User: The target is a Streptomyces protein of peptidase inhibitor family I36: MGFRKKSGAIAAAATAAATMTLGFPGTASAATVYSSDQCSASGNTRCIMLNYNSGNGGWLSACFLSNTQIPDYSGRYAGDGIHYYYVFNNYQIQYSLHYGTSGCWGGNGADQPVKNNAAAVGNNLTSCTAVIHYNSGYGGATDKFSAGHNGNLNATLKNDNASQSLSC

The starting binder is a nanobody, numbered sequentially: QVQLVESGGGLVQAGGSLRLSCAASGSITSIIFMGWYRQAPGKQRELVATITDDGILFYADSVKGRFTISRDNAKNTVYLQMNSLKPEDTAVYYCRHDLRRGNLAVFYWGQGTQVTVSS

In silico complex, binder last:
């Protein structure tokens, strides 16, 4: 697999012939929006990584990147009223090489919801402990990953994880 | 919000060609990349081709030399020209746009268009 640069995606677009589709009330919903990265997309190189798989291959499975507290791994409402759903993603090579971000190198788990599906955590923050919680809203059992530490979630939290907090 | 609508799929004989289109509407600023994925029955969705906001292209090894991604920024449309089609290319093809929203990378999927290549 490799990157190729092609200059000027030459758009020889045929304008679609107008099929008049007037808005129907039953089709008003926008496409569902997903996110798997709220850290490296802004150029930050130090992120908390949640991985879909555990063990030595955990670093090579689909991942979710963050650097903040997350009260619910299902997603969040933004100020625009839109619900963003958190899912694992396989970062493409072009993501890692082109944008200078940490990459998740494939493996299984892409498109799976983050909530209740993480098996490993890598904390690349410099000073904060990542605290993974069983319940949303920072409740229930915990597992903790100090700054610079990586590992599998404990038996209680593996695939049963709903929020994260930071202890700085 | 963003809505992605794919078109151009269908049934074609091996060796034939199809051109897929994906029209985007809504708040499509701050593009990271756009592209095409596909999913055959019983398999995970896989990357086919992408184009970044500054024109960097990527193709899966299985389609290199046969497929060409391109875009028309004036129409907010991305295309996949698929030549020399093989039965192994049979899948639902999904358009994807990745965008930056504040500190988030967000992405949208289209509903998919079926491509069936008969032997």
């Amino acid at each position: 697999m490799g990157f190729r640069k092609k200059s000027g995606a030459i758009a020889a677009a045929a304008t679609a012939a107008a099929t008049m589709t007037l808005g129907f009330p039953g089709t008003a919903s926008a496409a569902t929006v997903y996110s798997s990265d709220q850290c490296s997309a802004s150029g930050n190189t130090r992120c908390i990584m949640l991985n879909y798989n555990s063990g030595n291959g955990g670093w090579l499975s689909a991942c979710f990147l963050s650097n903040t507290q997350i009260p619910d791994y299902s997603g969040r409402y933004a100020g625009d009223g839109i619900h963003y759903y958190y899912v694992f993603n396989n970062y493409q090579i072009q993501y890692s090489l082109h944008y200078g971000t940490s990459g998740c190198w494939g493996g299984n788990g892409a498109d799976q919801p983050v909530k209740n599906n993480a098996a490993a955590v890598g904390n690349n923050l410099t000073s904060c402990t990542a605290v993974i919680h069983y319940n949303s809203g920072y409740g229930g059992a915990t597992d903790k990953f100090s700054a610079g530490h990586n590992g599998n979630l404990n038996a209680t939290l593996k695939n049963d994880n709903a929020s994260q907090s930071l202890s700085c | 919000q963003v809505q992605l609508v794919e078109s151009g799929g269908g049934l074609v004989q091996a060796g034939g060609s199809l051109r897929l289109s994906c029209a985007a509407s809504g708040s499509i600023t701050s593009i990271i990349f756009m592209g095409w994925y596909r999913q055959a029955p019983g398999k995970q969705r896989e990357l086919v081709a992408t184009i970044t906001d500054d024109g960097i292209l990527f193709y899966a090894d299985s389609v290199k030399g046969r497929f060409t991604i391109s875009r028309d920024n004036a129409k907010n449309t991305v295309y996949l020209q698929m030549n020399s089609l093989k039965p192994e290319d049979t899948a639902v093809y999904y358009c994807r746009h990745d965008l930056r929203r504040g500190n988030l990378a967000v992405f949208y999927w289209g509903q998919g268009t079926q491509v069936t290549v008969s032997s």

Advisor: All structures and binding effects here come from computation, not measurement.

User: Binder I51 has no steady contact, and F58 grazes target Q94. Is the binder improved by I51→L with F58→Y?

Advisor: It appears not; predicted binding worsens. L51 and Y58 make no new contacts, while the binder shifts and its W109 leaves target Y34. The substituted residues' contacts don't explain the drop.

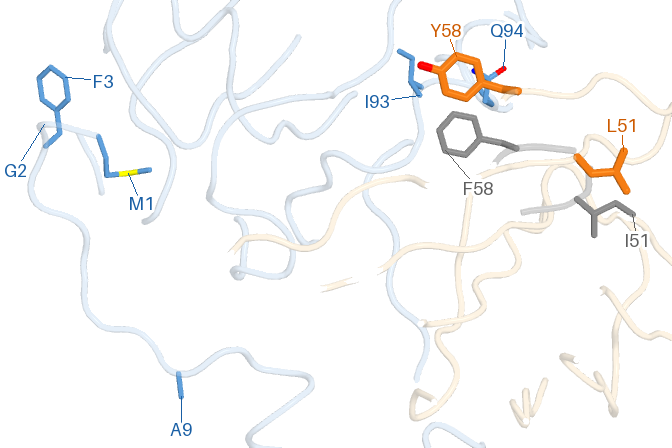
F58→Y and I51→L near target I93 and Q94, with old side chains gray, new ones orange and target residues blue. Only one of the repeated predictions is pictured each time, with dashes for its possible hydrogen bonds; some don't hold up in repeat predictions, and the text doesn't count them.

User: Binder D53 hydrogen-bonds to target Y99, while L57 has no lasting contact. Is binding better after D53→S and L57→E, or not?

Advisor: It's predicted to be much worse, with no reliable binding arrangement. Serine may be too short to replace the aspartate, though either substitution could be responsible.

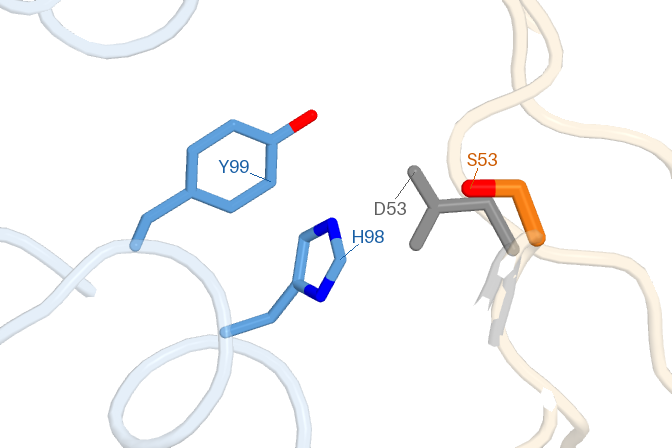
D53→S with target H98 and Y99.

User: What consequence do T50→L, G55→V, F58→Y and L104→N have? Binder T50 and F58 brush target Q94, G55 has no steady partner, and L104 rests against target Q38 and Y84.

Advisor: Predicted binding becomes far weaker, and the complex is uncertain. Polar asparagine plausibly suits the target's Y84 ring less well than leucine, but that substitution isn't isolated.

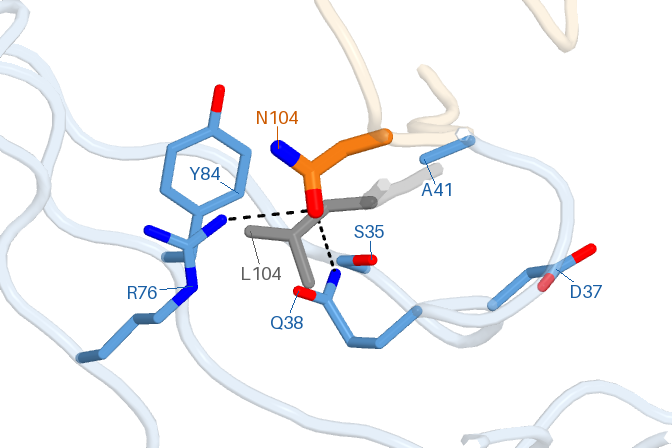
L104→N with target Q38, R76 and Y84.

User: Binder Y59 makes no regular contact, and R100 hydrogen-bonds to the backbone of target A41. Is Y59→E with R100→M harmful or helpful?

Advisor: Very harmful, apparently: no convincing complex is predicted. Methionine lacks arginine's hydrogen-bond donors, which may matter, as may the added charge at 59.

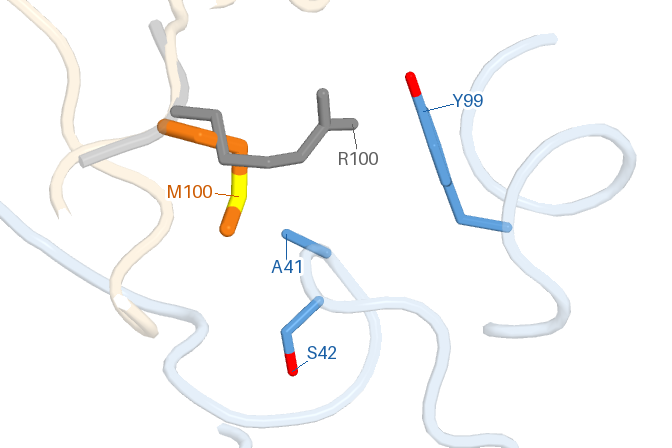
R100→M with target A41, S42 and Y99.

User: Binder I56 grazes target H98, and L57 has no steady partner. A105 and F107 bond through their backbones to target Y34, S35 and D37, and F107's ring meets target Y34, S35 and V87. Do I56→T, L57→I, A105→L and F107→A hurt?

Advisor: Yes, they hurt predicted binding. The backbone bonds survive a shift in pose, and L105 reaches target A41 and Y95, but A107 loses the ring's packing. That missing hydrophobic bulk may outweigh the gains.

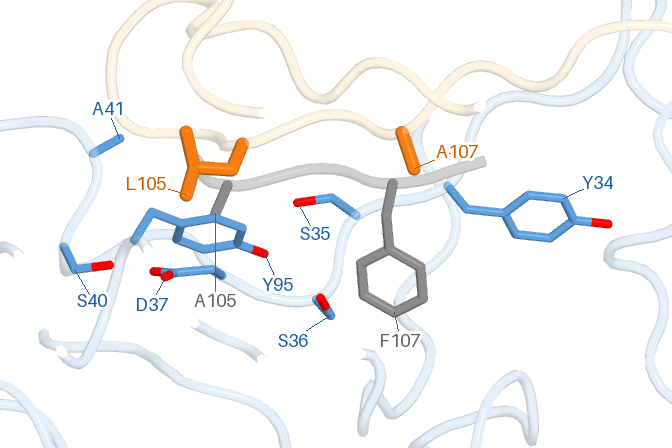
A105→L and F107→A with target Y34, S35, D37, A41 and Y95.

User: What happens with L57→Y and R96→S? Binder L57 has no stable contact, and R96 only skims target N89.

Advisor: Binding likely falls sharply, with no dependable placement of the binder. Such faint original contacts don't explain it.

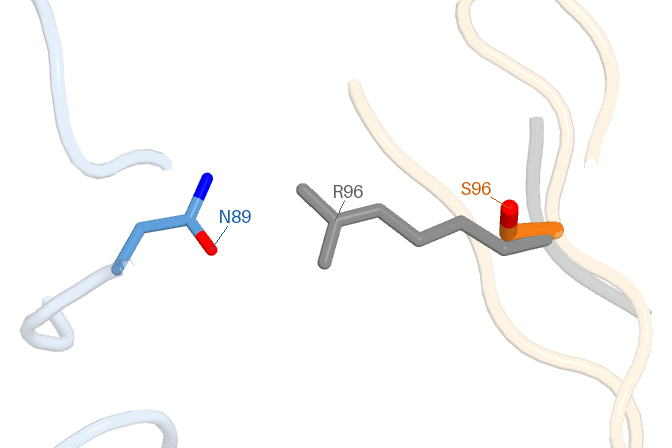
R96→S, laid onto the working design's pose, with target N89.

User: Binder D98 hydrogen-bonds to target Y95, and Y108 lies against target A31 and V33. Is the binder improved by D98→Q and Y108→F?

Advisor: It appears not; predicted binding worsens greatly, and the pose is unresolved. The pair removes a carboxylate and a hydroxyl, and either loss could matter.

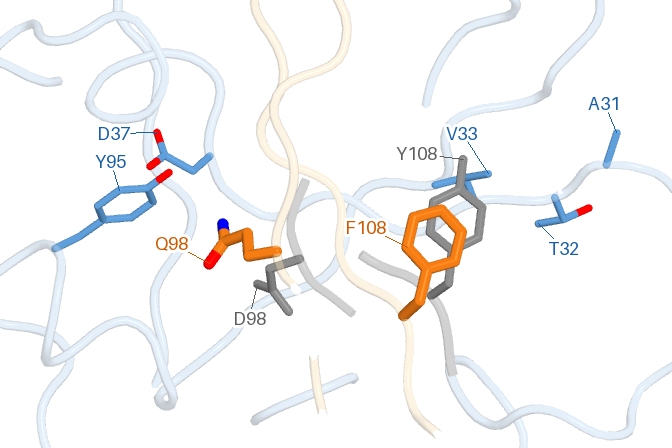
D98→Q and Y108→F with target A31, V33 and Y95.

User: Binder F58 grazes target Q94, and G102 has no steady contact. Is binding better after F58→N and G102→H, or not?

Advisor: Better, the predictions say, so this candidate becomes the working design. H102 sits against target A78, D80 and Y84, hydrogen-bonding to D80 and, through its own backbone, to target R76. N58 still just brushes target Q94. The binder shifts, gaining a bond from its Y37 to the target's Q92 backbone and losing its R45 salt bridge to target D111. Histidine's ability to both pack and hydrogen-bond is the likeliest benefit, though it isn't tested alone.

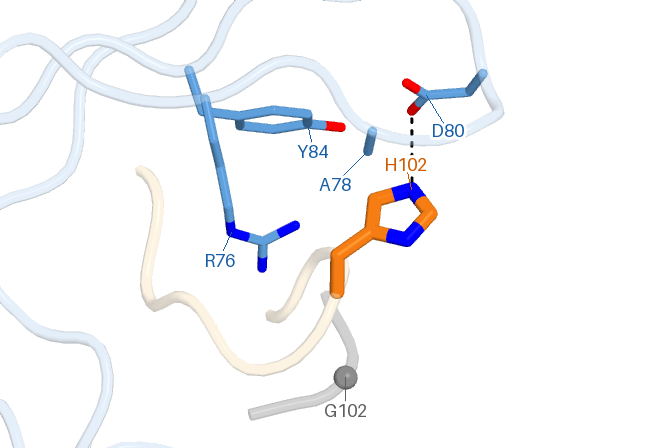
G102→H with target R76, A78, D80 and Y84.

User: Binder I32 now touches target A41 and Y95, N58 and H102 sit as just described, and A105 keeps its backbone bonds. What consequence do I32→L, N58→F, H102→S and A105→R have?

Advisor: Modelled binding becomes much weaker. S102 keeps the hydrogen bonds but loses the histidine's packing. F58 gains contact with target Q92 and Q94, and R105 bonds to target Y95, yet the binder moves and its Y37 loses target Y91 and Q92. The added contacts seem not to compensate for those losses.

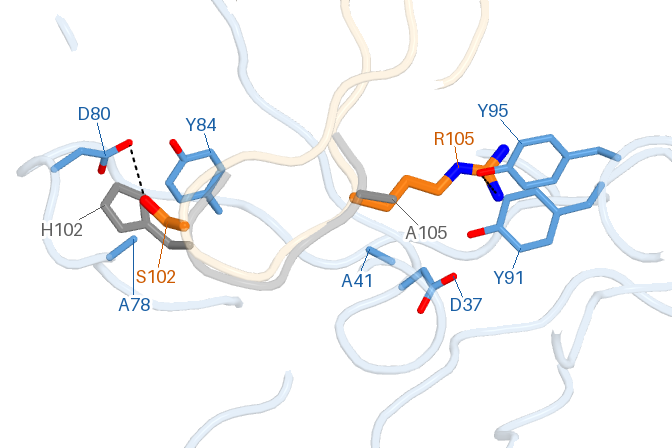
A105→R and H102→S with target D37, D80, Y84 and Y95.

User: Binder R101 skims target Y84, H102 bonds to target R76 and D80, L104 nestles among target S35, Q38, Y84 and Y86, and F107 covers target Y34, S35 and V87. Are R101→V, H102→D, L104→F and F107→S harmful or helpful?

Advisor: Strongly harmful, apparently, with no trustworthy complex predicted. Aspartate at 102 could repel target D80, and serine at 107 gives up hydrophobic surface, but the causes can't be separated.

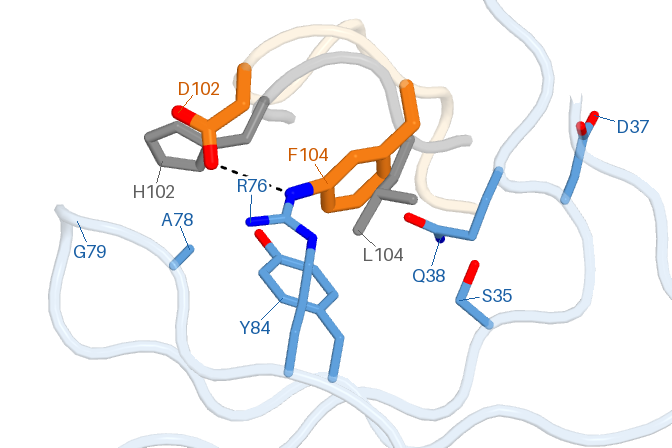
L104→F and H102→D with target Q38, R76, A78 and Y84.

User: Binder D98 lightly touches target I93 and Y95, and A105 bonds through its backbone to target S35 and D37. Do D98→S and A105→L hurt?

Advisor: Yes, predicted binding suffers badly. S98 has no steady contact, while L105 leans on target D37 and Y95. The pose shifts, and binder F33, Y37 and W109 lose contacts around target Y91 to I93. Bulk at 105 may push the binder into a poorer fit.

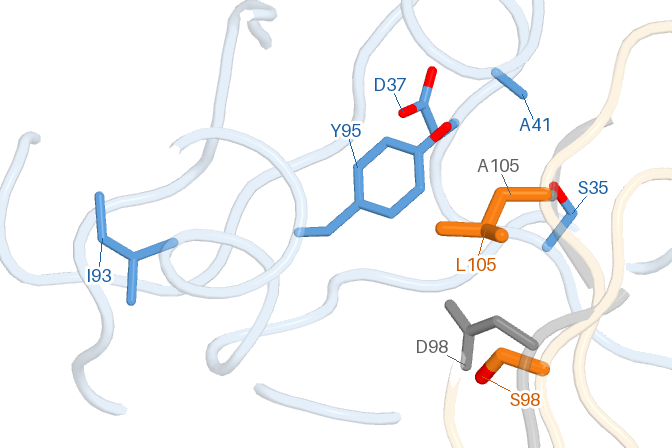
A105→L and D98→S with target S35, D37, I93 and Y95.

User: Binder R96 rests on target I93, L104 on target Q38 and Y84, and F107 on target Y34 and V87, while Y108 grazes target V33. What happens with R96→F, L104→G, F107→Y and Y108→F?

Advisor: Binding likely drops steeply. F96 meets target Y91, but G104 keeps only faint contacts and F108 no steady ones. Y107 trades the backbone bond to target Y34 for a hydrogen bond to target D111, and binder H102 leaves target R76 and A78. The CDR3 loop seems to lose several anchors together.

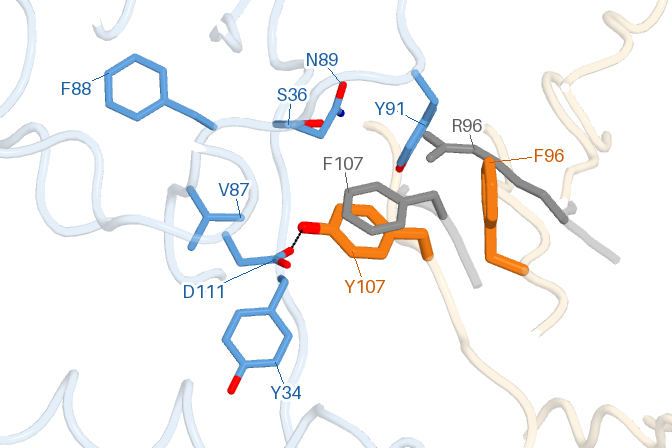
F107→Y and R96→F with target Y34, V87, Y91 and D111.

User: Binder D98 skims target I93 and Y95, and N103 skims target D37, Q38 and S42. A105 and F107 bond along target Y34 to D37, with F107's ring reaching target V87. Is the binder improved by D98→E, N103→G, A105→G and F107→L?

Advisor: It appears so, by a large predicted margin, and this candidate becomes the working design. E98 touches and hydrogen-bonds to target Y91, despite lying near the like charge of target D37. G103's backbone bonds to target S42, G105 keeps the backbone bonds, and L107 contacts target Y34, S35 and Y91. As the pose shifts, binder F33 meets target Y91, and binder Y37 and L47 meet target N90. Flexible glycines and a smaller hydrophobe may let the loop settle better, but no substitution can be credited alone.

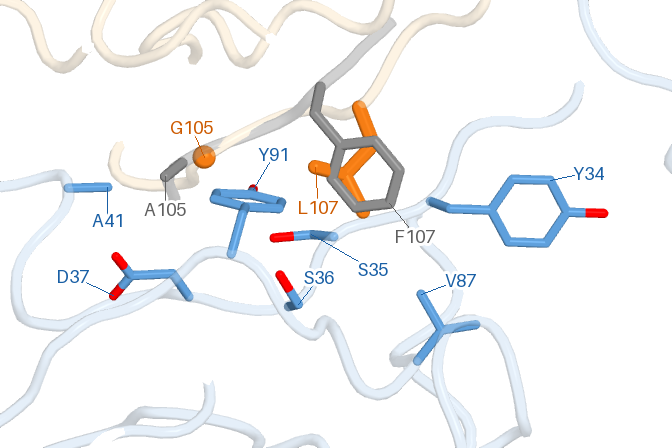
F107→L and A105→G with target Y34, S35, D37 and Y91.

User: Binder R96 now forms a salt bridge with target D111, E98 bonds to target Y91, R100 bonds to the target's A41 backbone, and V106 touches target Y84. Is binding better after R96→F, E98→T, R100→L and V106→Y, or not?

Advisor: It's far worse in the prediction, which finds no credible arrangement. Phenylalanine and leucine cannot make the arginines' polar bonds, and threonine may fall short of target Y91.

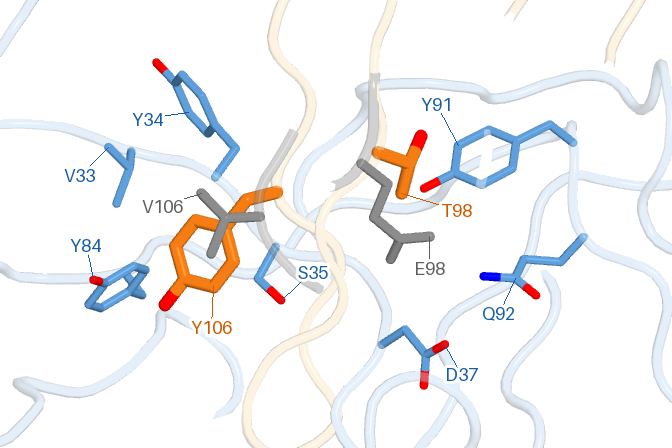
V106→Y and E98→T, laid onto the working design's pose, with target D37, Y84 and Y91.

User: Binder N58 lies against target W105, and L104 against target S35, Q38, R76 and Y84. What consequence do N58→Y and L104→I have?

Advisor: Expected binding becomes much weaker. Y58 meets target Q92 instead, I104 keeps only target R76 and Y84, and the shifted binder loses its Y37 and L47 contacts with target N90. Isoleucine branches closer to the backbone and may fit this site poorly, or the ring at 58 may displace the binder.

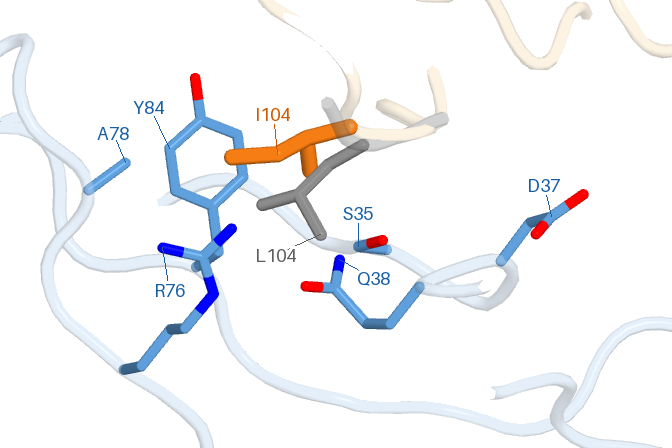
L104→I with target S35, Q38, R76 and Y84.

User: Binder I32 touches target A41, and E98 bonds to target Y91 near target D37. Is I32→L with E98→D harmful or helpful?

Advisor: Harmful, apparently: predicted binding is weaker. Both new residues keep the same partners, so the contacts don't explain the difference.

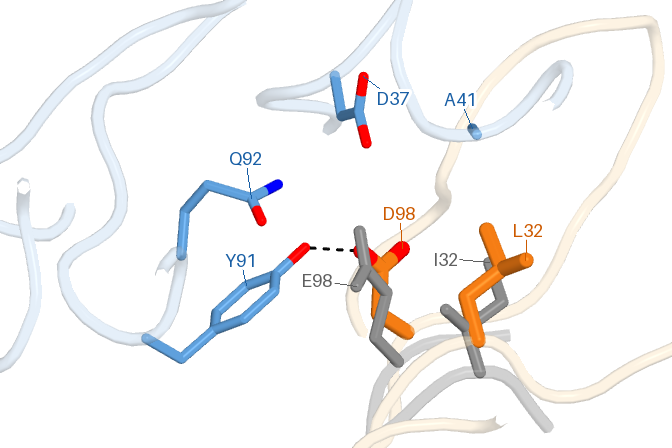
E98→D and I32→L with target D37, A41 and Y91.

User: Binder F33 rests against target Y91, and G105 bonds through its backbone to target S35 and D37. Do F33→D and G105→K hurt?

Advisor: Yes, they hurt predicted binding severely. K105 gains a salt bridge to target D37, but D33 has no steady contact, and the binder shifts, losing contacts with target A41 and N90. Losing the ring at 33, adding bulk at 105, or both probably outweighs the charge pairing.

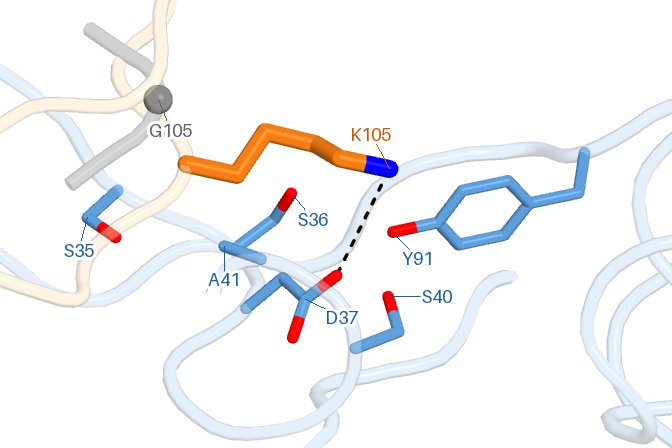
G105→K with target S35, S36 and D37.

User: Which design comes out best?

Advisor: The one carrying F58→N, D98→E, G102→H, N103→G, A105→G and F107→L. It is predicted to bind far better than the starting nanobody, with a confidently modelled interface.

Its sequence is: QVQLVESGGGLVQAGGSLRLSCAASGSITSIIFMGWYRQAPGKQRELVATITDDGILNYADSVKGRFTISRDNAKNTVYLQMNSLKPEDTAVYYCRHELRRHGLGVLYWGQGTQVTVSS

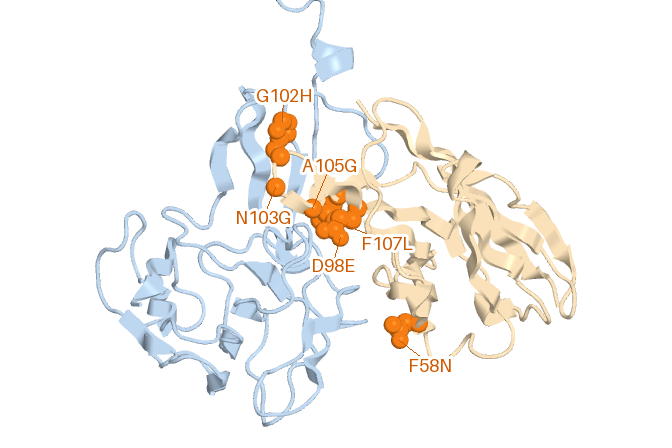
The final complex, with the target pale blue, the binder pale orange and side chains that differ from the start as orange spheres.

User: What does this target want from a binder?

Advisor: The predictions favor a CDR3 whose backbone, at 105 and 107, pairs with the target's Y34 to D37 strand. They favor glycine at binder 103 and 105, leucine at 104 against target Q38 and Y84, and a medium-sized hydrophobe at 107. Histidine at 102 offers both packing and hydrogen bonding around target R76, A78 and D80.

Target Y91 is a second anchor, met by an aromatic ring at binder 33 and glutamate at 98. Nearby, binder Y37 and L47 engage target N90, while binder L47, T50 and N58 meet target W105. Arginines at binder 96 and 100 reach target D111 and the target's A41 backbone.

The predictions disfavor candidates that put bulk at binder 105, replace L104 or either of those arginines, make 107 tiny or polar, or put an aromatic ring back at 58. Every candidate combines substitutions, so these preferences are inferences, and an added contact should always be weighed against those lost when the binder shifts.